# Side-chain mutations in a minibinder against an FeS cluster biogenesis protein

The starting design, a 94-residue minibinder, rested its second and third helices against an FeS cluster biogenesis domain-containing protein from Nitrospirota. All structures and binding outcomes described here were predicted computationally rather than measured.

Target sequence: MNTPDTTTPAPVVTLSESAVKEVKRLINVQGMTEGGLRLGVKGGGCSGLSYTINFDDKIGQYDAVYDIEGIKVIVDAKSAIYLQGTQLDFQKDLMGGQFKFVNPNANKTCGCGESFSA

Starting binder sequence: SNLLHMSKFARLLALRARRKVTEAFDNGENVSEARFFELFSKAYDEVVEDAKKSGDKDVLDLTPEEATADAMEAFAAAKELWKEKLAEFKAKNQ

A model of the two together, with the target as the first chain:
């Protein structure tokens, strides 16, 4: 009996279609030749922490690196603690839009979808 | 979180982080969640640095996936202690 075999580890974080499009747009505008999208967590925010987004050409020893729709996504082991199970979304508004981390699991809704800056 | 059954890296990290948390509260510090993450991050870097100095391949040869899983496990153990200490701190400083 053969079952579909998905042996590749699931990414700690996912990207929505709108986030993928906006990241690709930014990569093109910024002239990124190497590296990728670094997603992380730092102090600040509603729980005392906030999400970060940067374009980064460095990859550390324990950084997890994912290929999501052709985007290299980099997550350090410490930040993965808070990013596990979240989705990066891009929501357009009058200011041109903003990235948000959202938790598609309803049982984790507690302000984790805050806006943040890179 | 059961320290006895953790992998070596997770256990070293949990113990180091728990010590830093305890010391901070013993010094009268109000340890916020952001500060706790900072202390955990310092513990993480120190355990990795120590492994590099000693050539500890049980730590150095971890894959990113293994290191992430171990960090998550160690974080849960350290967070458990942090929550306990924070509650005690808040009760004393009403």
């Amino acid at each position: 009996m053969n079952t579909p075999d998905t042996t590749t580890p699931a990414p700690v974080v996912t990207l929505s279609e709108s986030a993928v499009k906006e990241v690709k747009r930014l990569i093109n505008v910024q002239g990124m030749t190497e590296g990728g999208l670094r997603l992380g967590v730092k102090g600040g925010g509603c729980s005392g922490l906030s999400y970060t987004i940067n374009f980064d050409d460095k990859i550390g020893q324990y950084d997890a690196v994912y290929d999501i729709e052709g985007i290299k996504v980099i997550v350090d082991a410490k930040s993965a603690i808070y990013l596990q199970g979240t989705q990066l979304d891009f929501q357009k508004d009058l200011m041109g839009g903003q990235f948000k981390f959202v938790n598609p699991n309803a049982n984790k809704t507690c302000g984790c979808g805050e806006s943040f800056s890179a | 979180s059961n320290l006895l059954h953790m992998s070596k890296f997770a256990r070293l990290l949990a113990l180091r982080a728990r010590r830093k948390v305890t010391e901070a509260f013993d010094n009268g510090e109000n340890v916020s969640e952001a500060r706790f993450f900072e202390l955990f991050s310092k513990a993480y870097d120190e355990v990795v640095e120590d492994a590099k100095k000693s050539g500890d391949k049980d730590v150095l040869d971890l894959t990113p996936e293994e290191a992430t899983a171990d960090a998550m496990e160690a974080f849960a153990a350290a967070k458990e202690l942090w929550k306990e200490k924070l509650a005690e701190f808040k009760a004393k400083n009403q």

The binder's Phe37, Phe40, Tyr44, Met72 and Phe75 lay against a largely helical patch that included the target's Ala77, Lys78, Ile81 and Tyr82, and its Asp45 formed a salt bridge with Lys78. The binder's Val48, Pro64 and Ala67 met target Tyr62. Each trial was compared with the reference, the best design up to that point.

## 1. Position 71

With tryptophan in place of Ala71, the variant was predicted to bind far worse than the reference. The alanine, in helix 3, had only grazed the target's Ala77 and Ile81. The variant could not be placed confidently, perhaps because the bulky indole had no room.

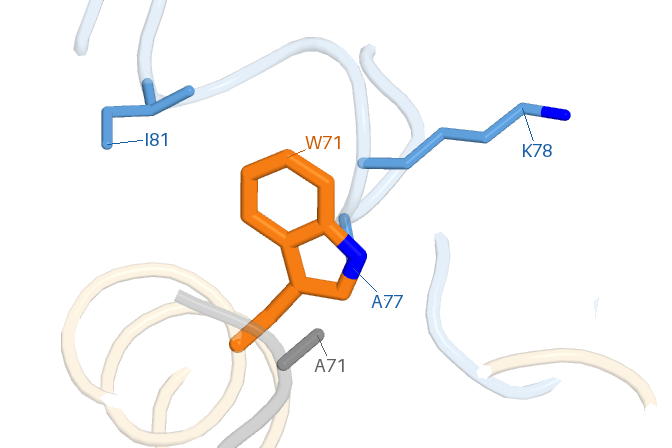
Tryptophan in place of Ala71 near target Ala77, Lys78 and Ile81, with the old side chain gray, the new one orange and target residues blue. In every panel, a dashed line is a polar contact in that particular model; the text goes by what most predictions agree on, which may be fewer bonds.

## 2. Position 59

Phenylalanine in place of Val59 gave about as good a predicted binder as the reference. Both loop residues hydrogen-bonded to target Tyr62 through the backbone, which needs no particular side chain. Small contact changes elsewhere brought no net benefit, and valine stayed.

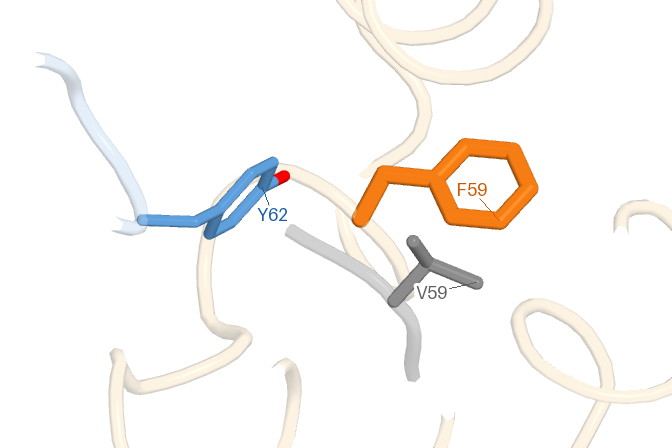
Phenylalanine in place of Val59, with target Tyr62.

## 3. Position 68

Isoleucine in place of Thr68 increased the predicted affinity. Threonine in helix 3 had scarcely reached the target's Tyr62, Ala77 and Ala80, whereas isoleucine settled against both alanines. A larger, nonpolar side chain probably suited their methyl groups better. This variant became the reference.

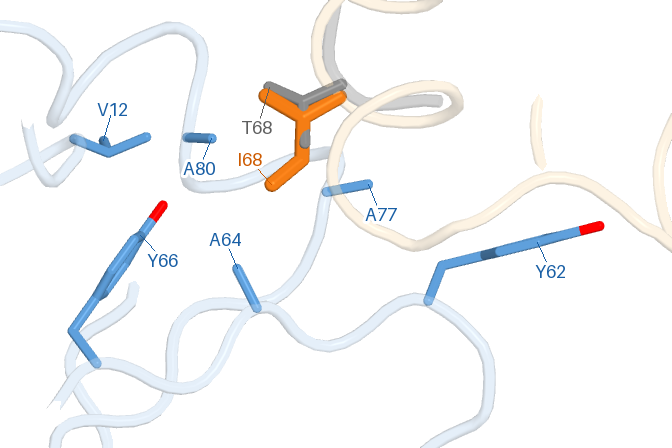
Isoleucine in place of Thr68, with target Tyr62, Ala77, Ala80 and nearby residues.

## 4. Position 64

With methionine in place of Pro64, the modelled complex seemed more loosely bound. Proline, early in helix 3, had lain against the target's Tyr62, Asp63 and Ala64, and methionine lost Asp63. The compact, rigid ring may have fitted better than a flexible chain, and it was retained.

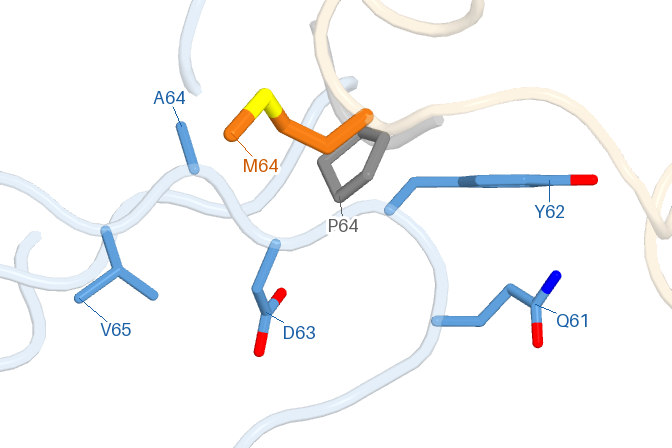
Methionine in place of Pro64, with target Tyr62, Asp63, Ala64 and their neighbours.

## 5. Position 44

Of the reference and a variant with phenylalanine in place of Tyr44, the variant was predicted to bind far better. This helix 2 ring kept its contacts with the target's Ala77 and Lys78 and now also met Tyr62. Removing the hydroxyl plausibly spared the cost of burying a polar group. The mutation was carried forward.

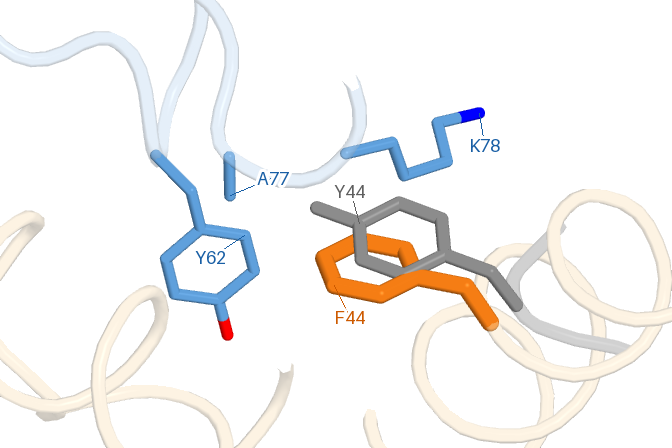
Phenylalanine in place of Tyr44, with target Tyr62, Ala77 and Lys78.

## 6. Position 60

Glycine in place of Leu60 was expected to bind about as well as the reference. The loop's backbone hydrogen bond to target Gln61 survived, suggesting that the leucine side chain contributed little. The binder's Ala34 also reached target Gly43, but the reference stood.

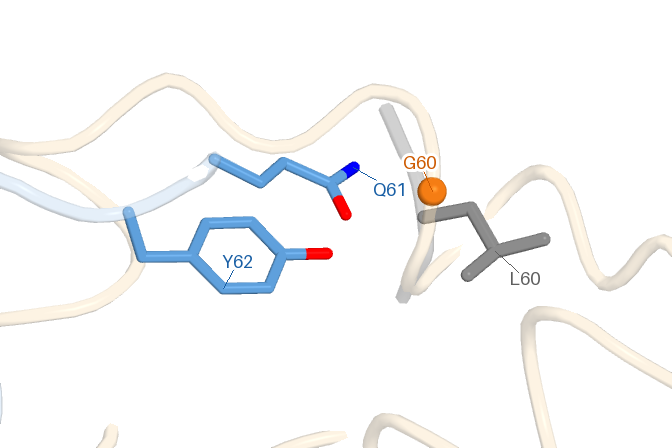
Glycine in place of Leu60, with target Gln61 and Tyr62.

## 7. Position 40

Leucine in place of Phe40 decreased the predicted affinity. The helix 2 ring had rested on target Ile81, while leucine made no lasting contact, presumably for lack of reach. The binder's Glu33 and Phe75 also lost touch with target Tyr82. Phenylalanine was kept.

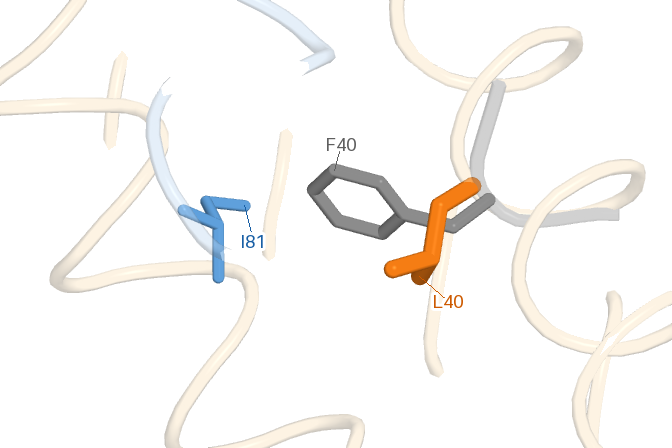
Leucine in place of Phe40, with target Ile81.

## 8. Position 64

With phenylalanine in place of Pro64, the complex appeared much more loosely bound in the prediction. The ring added the target's Val12 and Ala77 to proline's partners, but contacts with target Lys78, Ile81 and Tyr82 were lost elsewhere. Its bulk may have shifted the binder, and proline remained.

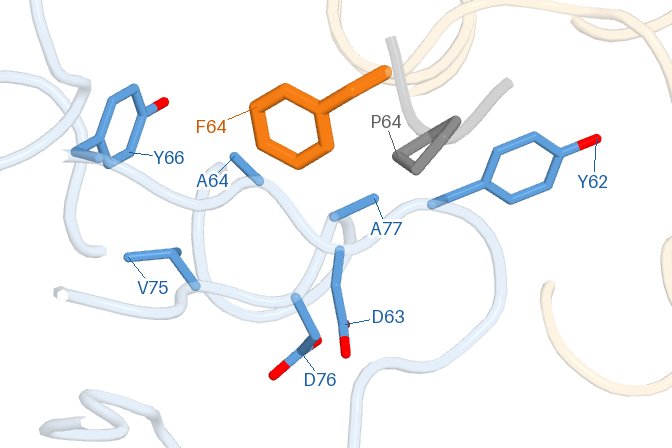
Phenylalanine in place of Pro64, with target Tyr62, Asp63, Ala64, Ala77 and nearby residues.

## 9. Positions 33, 60 and 75

A variant combining leucine in place of Glu33, tryptophan in place of Leu60 and histidine in place of Phe75 was predicted to bind better than the reference, and replaced it.

In helix 2, glutamate had touched target Leu49 and hydrogen-bonded to Tyr82, whereas nonpolar leucine lay against the target's Gly48, Leu49 and Ser117. Tryptophan kept the loop's backbone bond to target Gln61 and added one to Tyr62, which binder Val59 lost. In helix 3, histidine preserved the packing against target Ile81 and Tyr82, and its polar ring hydrogen-bonded to that tyrosine. The binder's Ser32 and Ala34 also engaged target Ser47, and its Lys52 bonded to Gln61. No mutation was tested alone, so none could be given the credit.

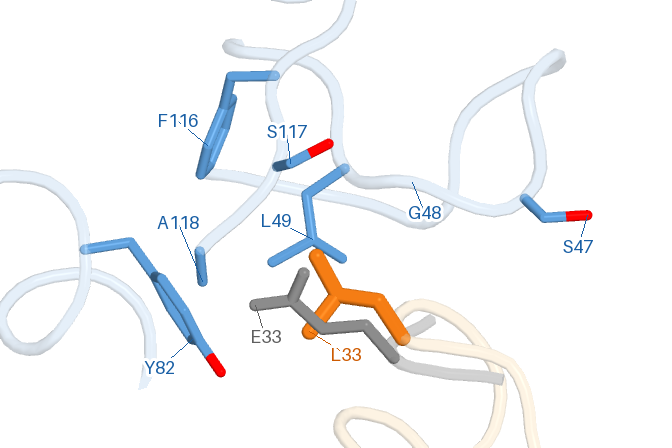
Leucine in place of Glu33, with target Gly48, Leu49, Tyr82, Ser117 and nearby residues.

## 10. Position 62

Methionine in place of the binder's Leu62 yielded a predicted binder roughly equal to the reference. Methionine rested on target Tyr62, which the loop leucine had only brushed, but binder Ala71 lost contact with target Ile81. The changes may have offset each other, and leucine stayed.

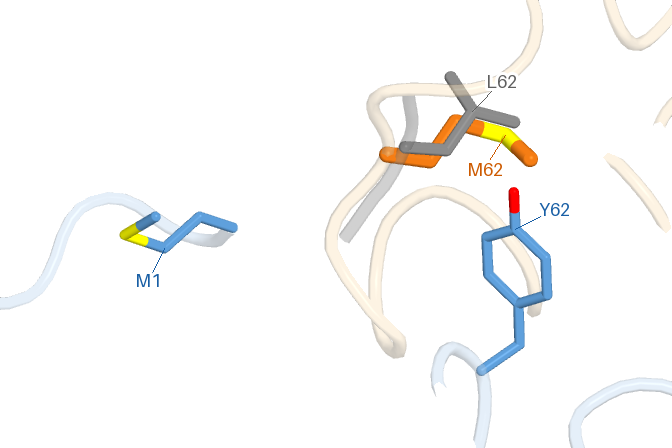
Methionine in place of Leu62, with target Met1 and Tyr62.

## 11. Position 64

Methionine in place of Pro64, tried on the current reference, sharply decreased the predicted affinity. It kept all of proline's partners, so local contacts did not explain the result. More distant contacts with target Ser47 and Lys78 lapsed, consistent with proline helping to position the binder. The mutation was discarded.

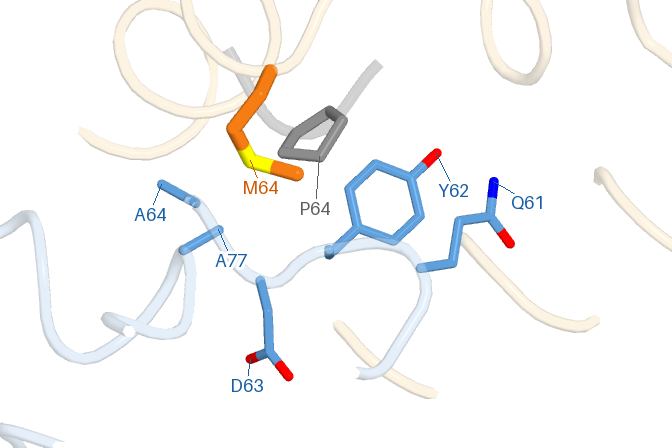
Methionine in place of Pro64, with target Gln61, Tyr62, Asp63, Ala64 and Ala77.

## 12. Position 32

With leucine in place of Ser32, the modelled complex seemed about as tightly bound. The loop's contact with target Ser47 disappeared, as did the backbone hydrogen bond between binder Ala34 and Ser47. These contacts therefore appeared dispensable, although the reference was unchanged.

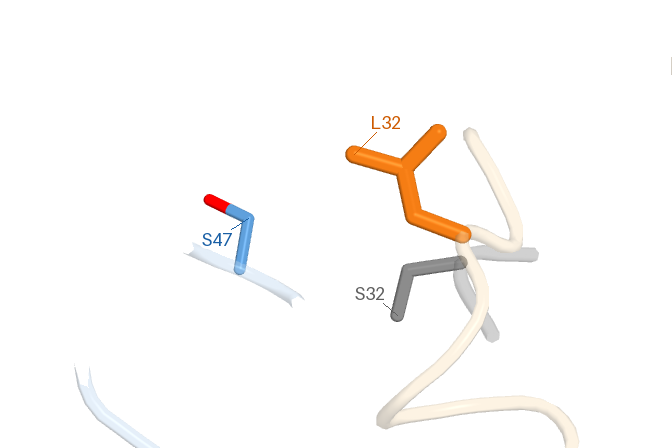
Leucine in place of Ser32, with target Ser47.

## 13. Position 44

Between the reference and a variant with lysine in place of Phe44, the reference was by far the better predicted binder. Phenylalanine had nestled among the target's Tyr62, Ala77 and Lys78, while the variant had no reliable placement. Losing the ring and putting a positive charge beside Lys78 were both likely to be costly.

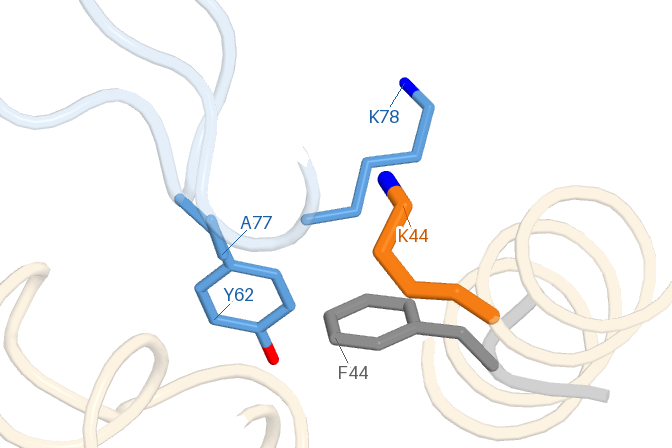
Lysine in place of Phe44, with target Tyr62, Ala77 and Lys78.

## 14. Position 71

Isoleucine in place of Ala71 made a much poorer predicted binder than the reference and was dropped. It added target Ala77 to alanine's contact with Ile81, while contacts with target Ser47 and Val41 were lost elsewhere. The branched side chain may have wedged the surfaces apart.

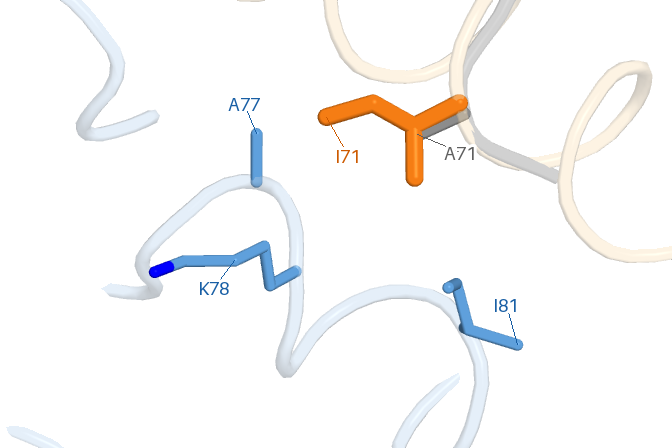
Isoleucine in place of Ala71, with target Ala77, Lys78 and Ile81.

## 15. Position 37

Alanine in place of Phe37 roughly maintained the predicted affinity. The helix 2 ring had covered the target's Val41, Leu49, Lys78 and Tyr82, whereas alanine only skimmed Leu49 and Tyr82, and the contacts with target Ser47 also lapsed. A new hydrogen bond from binder Ser41 to target Lys78 may have compensated, but the contacts did not fully explain this tolerance. Phenylalanine stayed.

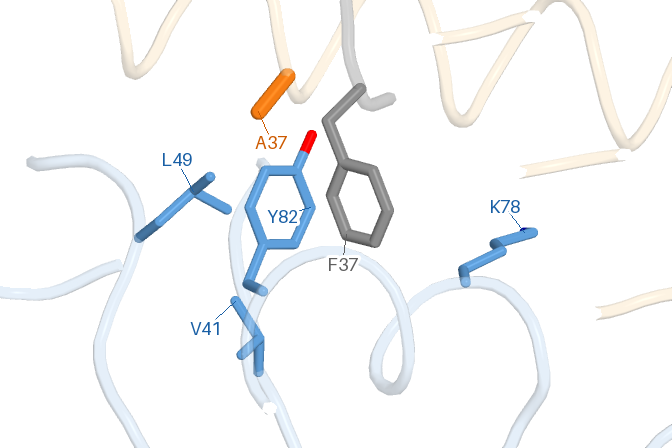
Alanine in place of Phe37, with target Val41, Leu49, Lys78 and Tyr82.

## 16. Position 71

With methionine in place of Ala71, the predicted complex seemed more loosely bound. Methionine reached the target's Ala77 and Lys78 as well as Ile81, while binder Phe37 traded target Lys78 for Lys42 and the Ser47 contacts were lost. Flexibility may have softened the penalty relative to tryptophan and isoleucine, but space again appeared limited, and alanine was kept.

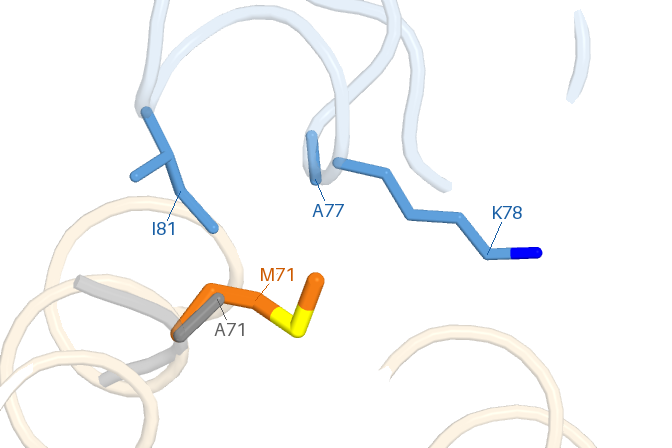
Methionine in place of Ala71, with target Ala77, Lys78 and Ile81.

## The final design and the target's preferences

The best design came from trial 9 and carried Leu33, Phe44, Trp60, Ile68 and His75. It had a confidently modelled interface and was predicted to bind far better than the starting design.

Final binder sequence: SNLLHMSKFARLLALRARRKVTEAFDNGENVSLARFFELFSKAFDEVVEDAKKSGDKDVWDLTPEEAIADAMEAHAAAKELWKEKLAEFKAKNQ

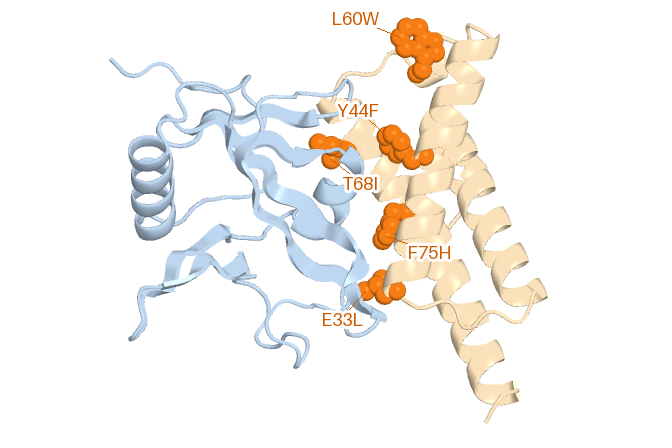
The final complex, with the target pale blue, the binder pale orange and side chains that differ from the start as orange spheres.

The predictions favored close nonpolar packing around the target's Tyr62, Ala77, Ala80 and Ile81, provided by phenylalanine at binder positions 44 and 40 and isoleucine at 68. They also favored the binder's Leu33, Trp60 and His75 as a group, while its salt bridge from Asp45 to target Lys78 persisted untested. Binder positions 32, 37, 59, 60 and 62 tolerated the single mutations tried.

The changes to avoid, according to the predictions, were a hydroxyl or positive charge at position 44, leucine at 40, and larger side chains replacing Pro64 or Ala71. At those last two sites, compact residues were preferred even when bulkier ones touched more of the target.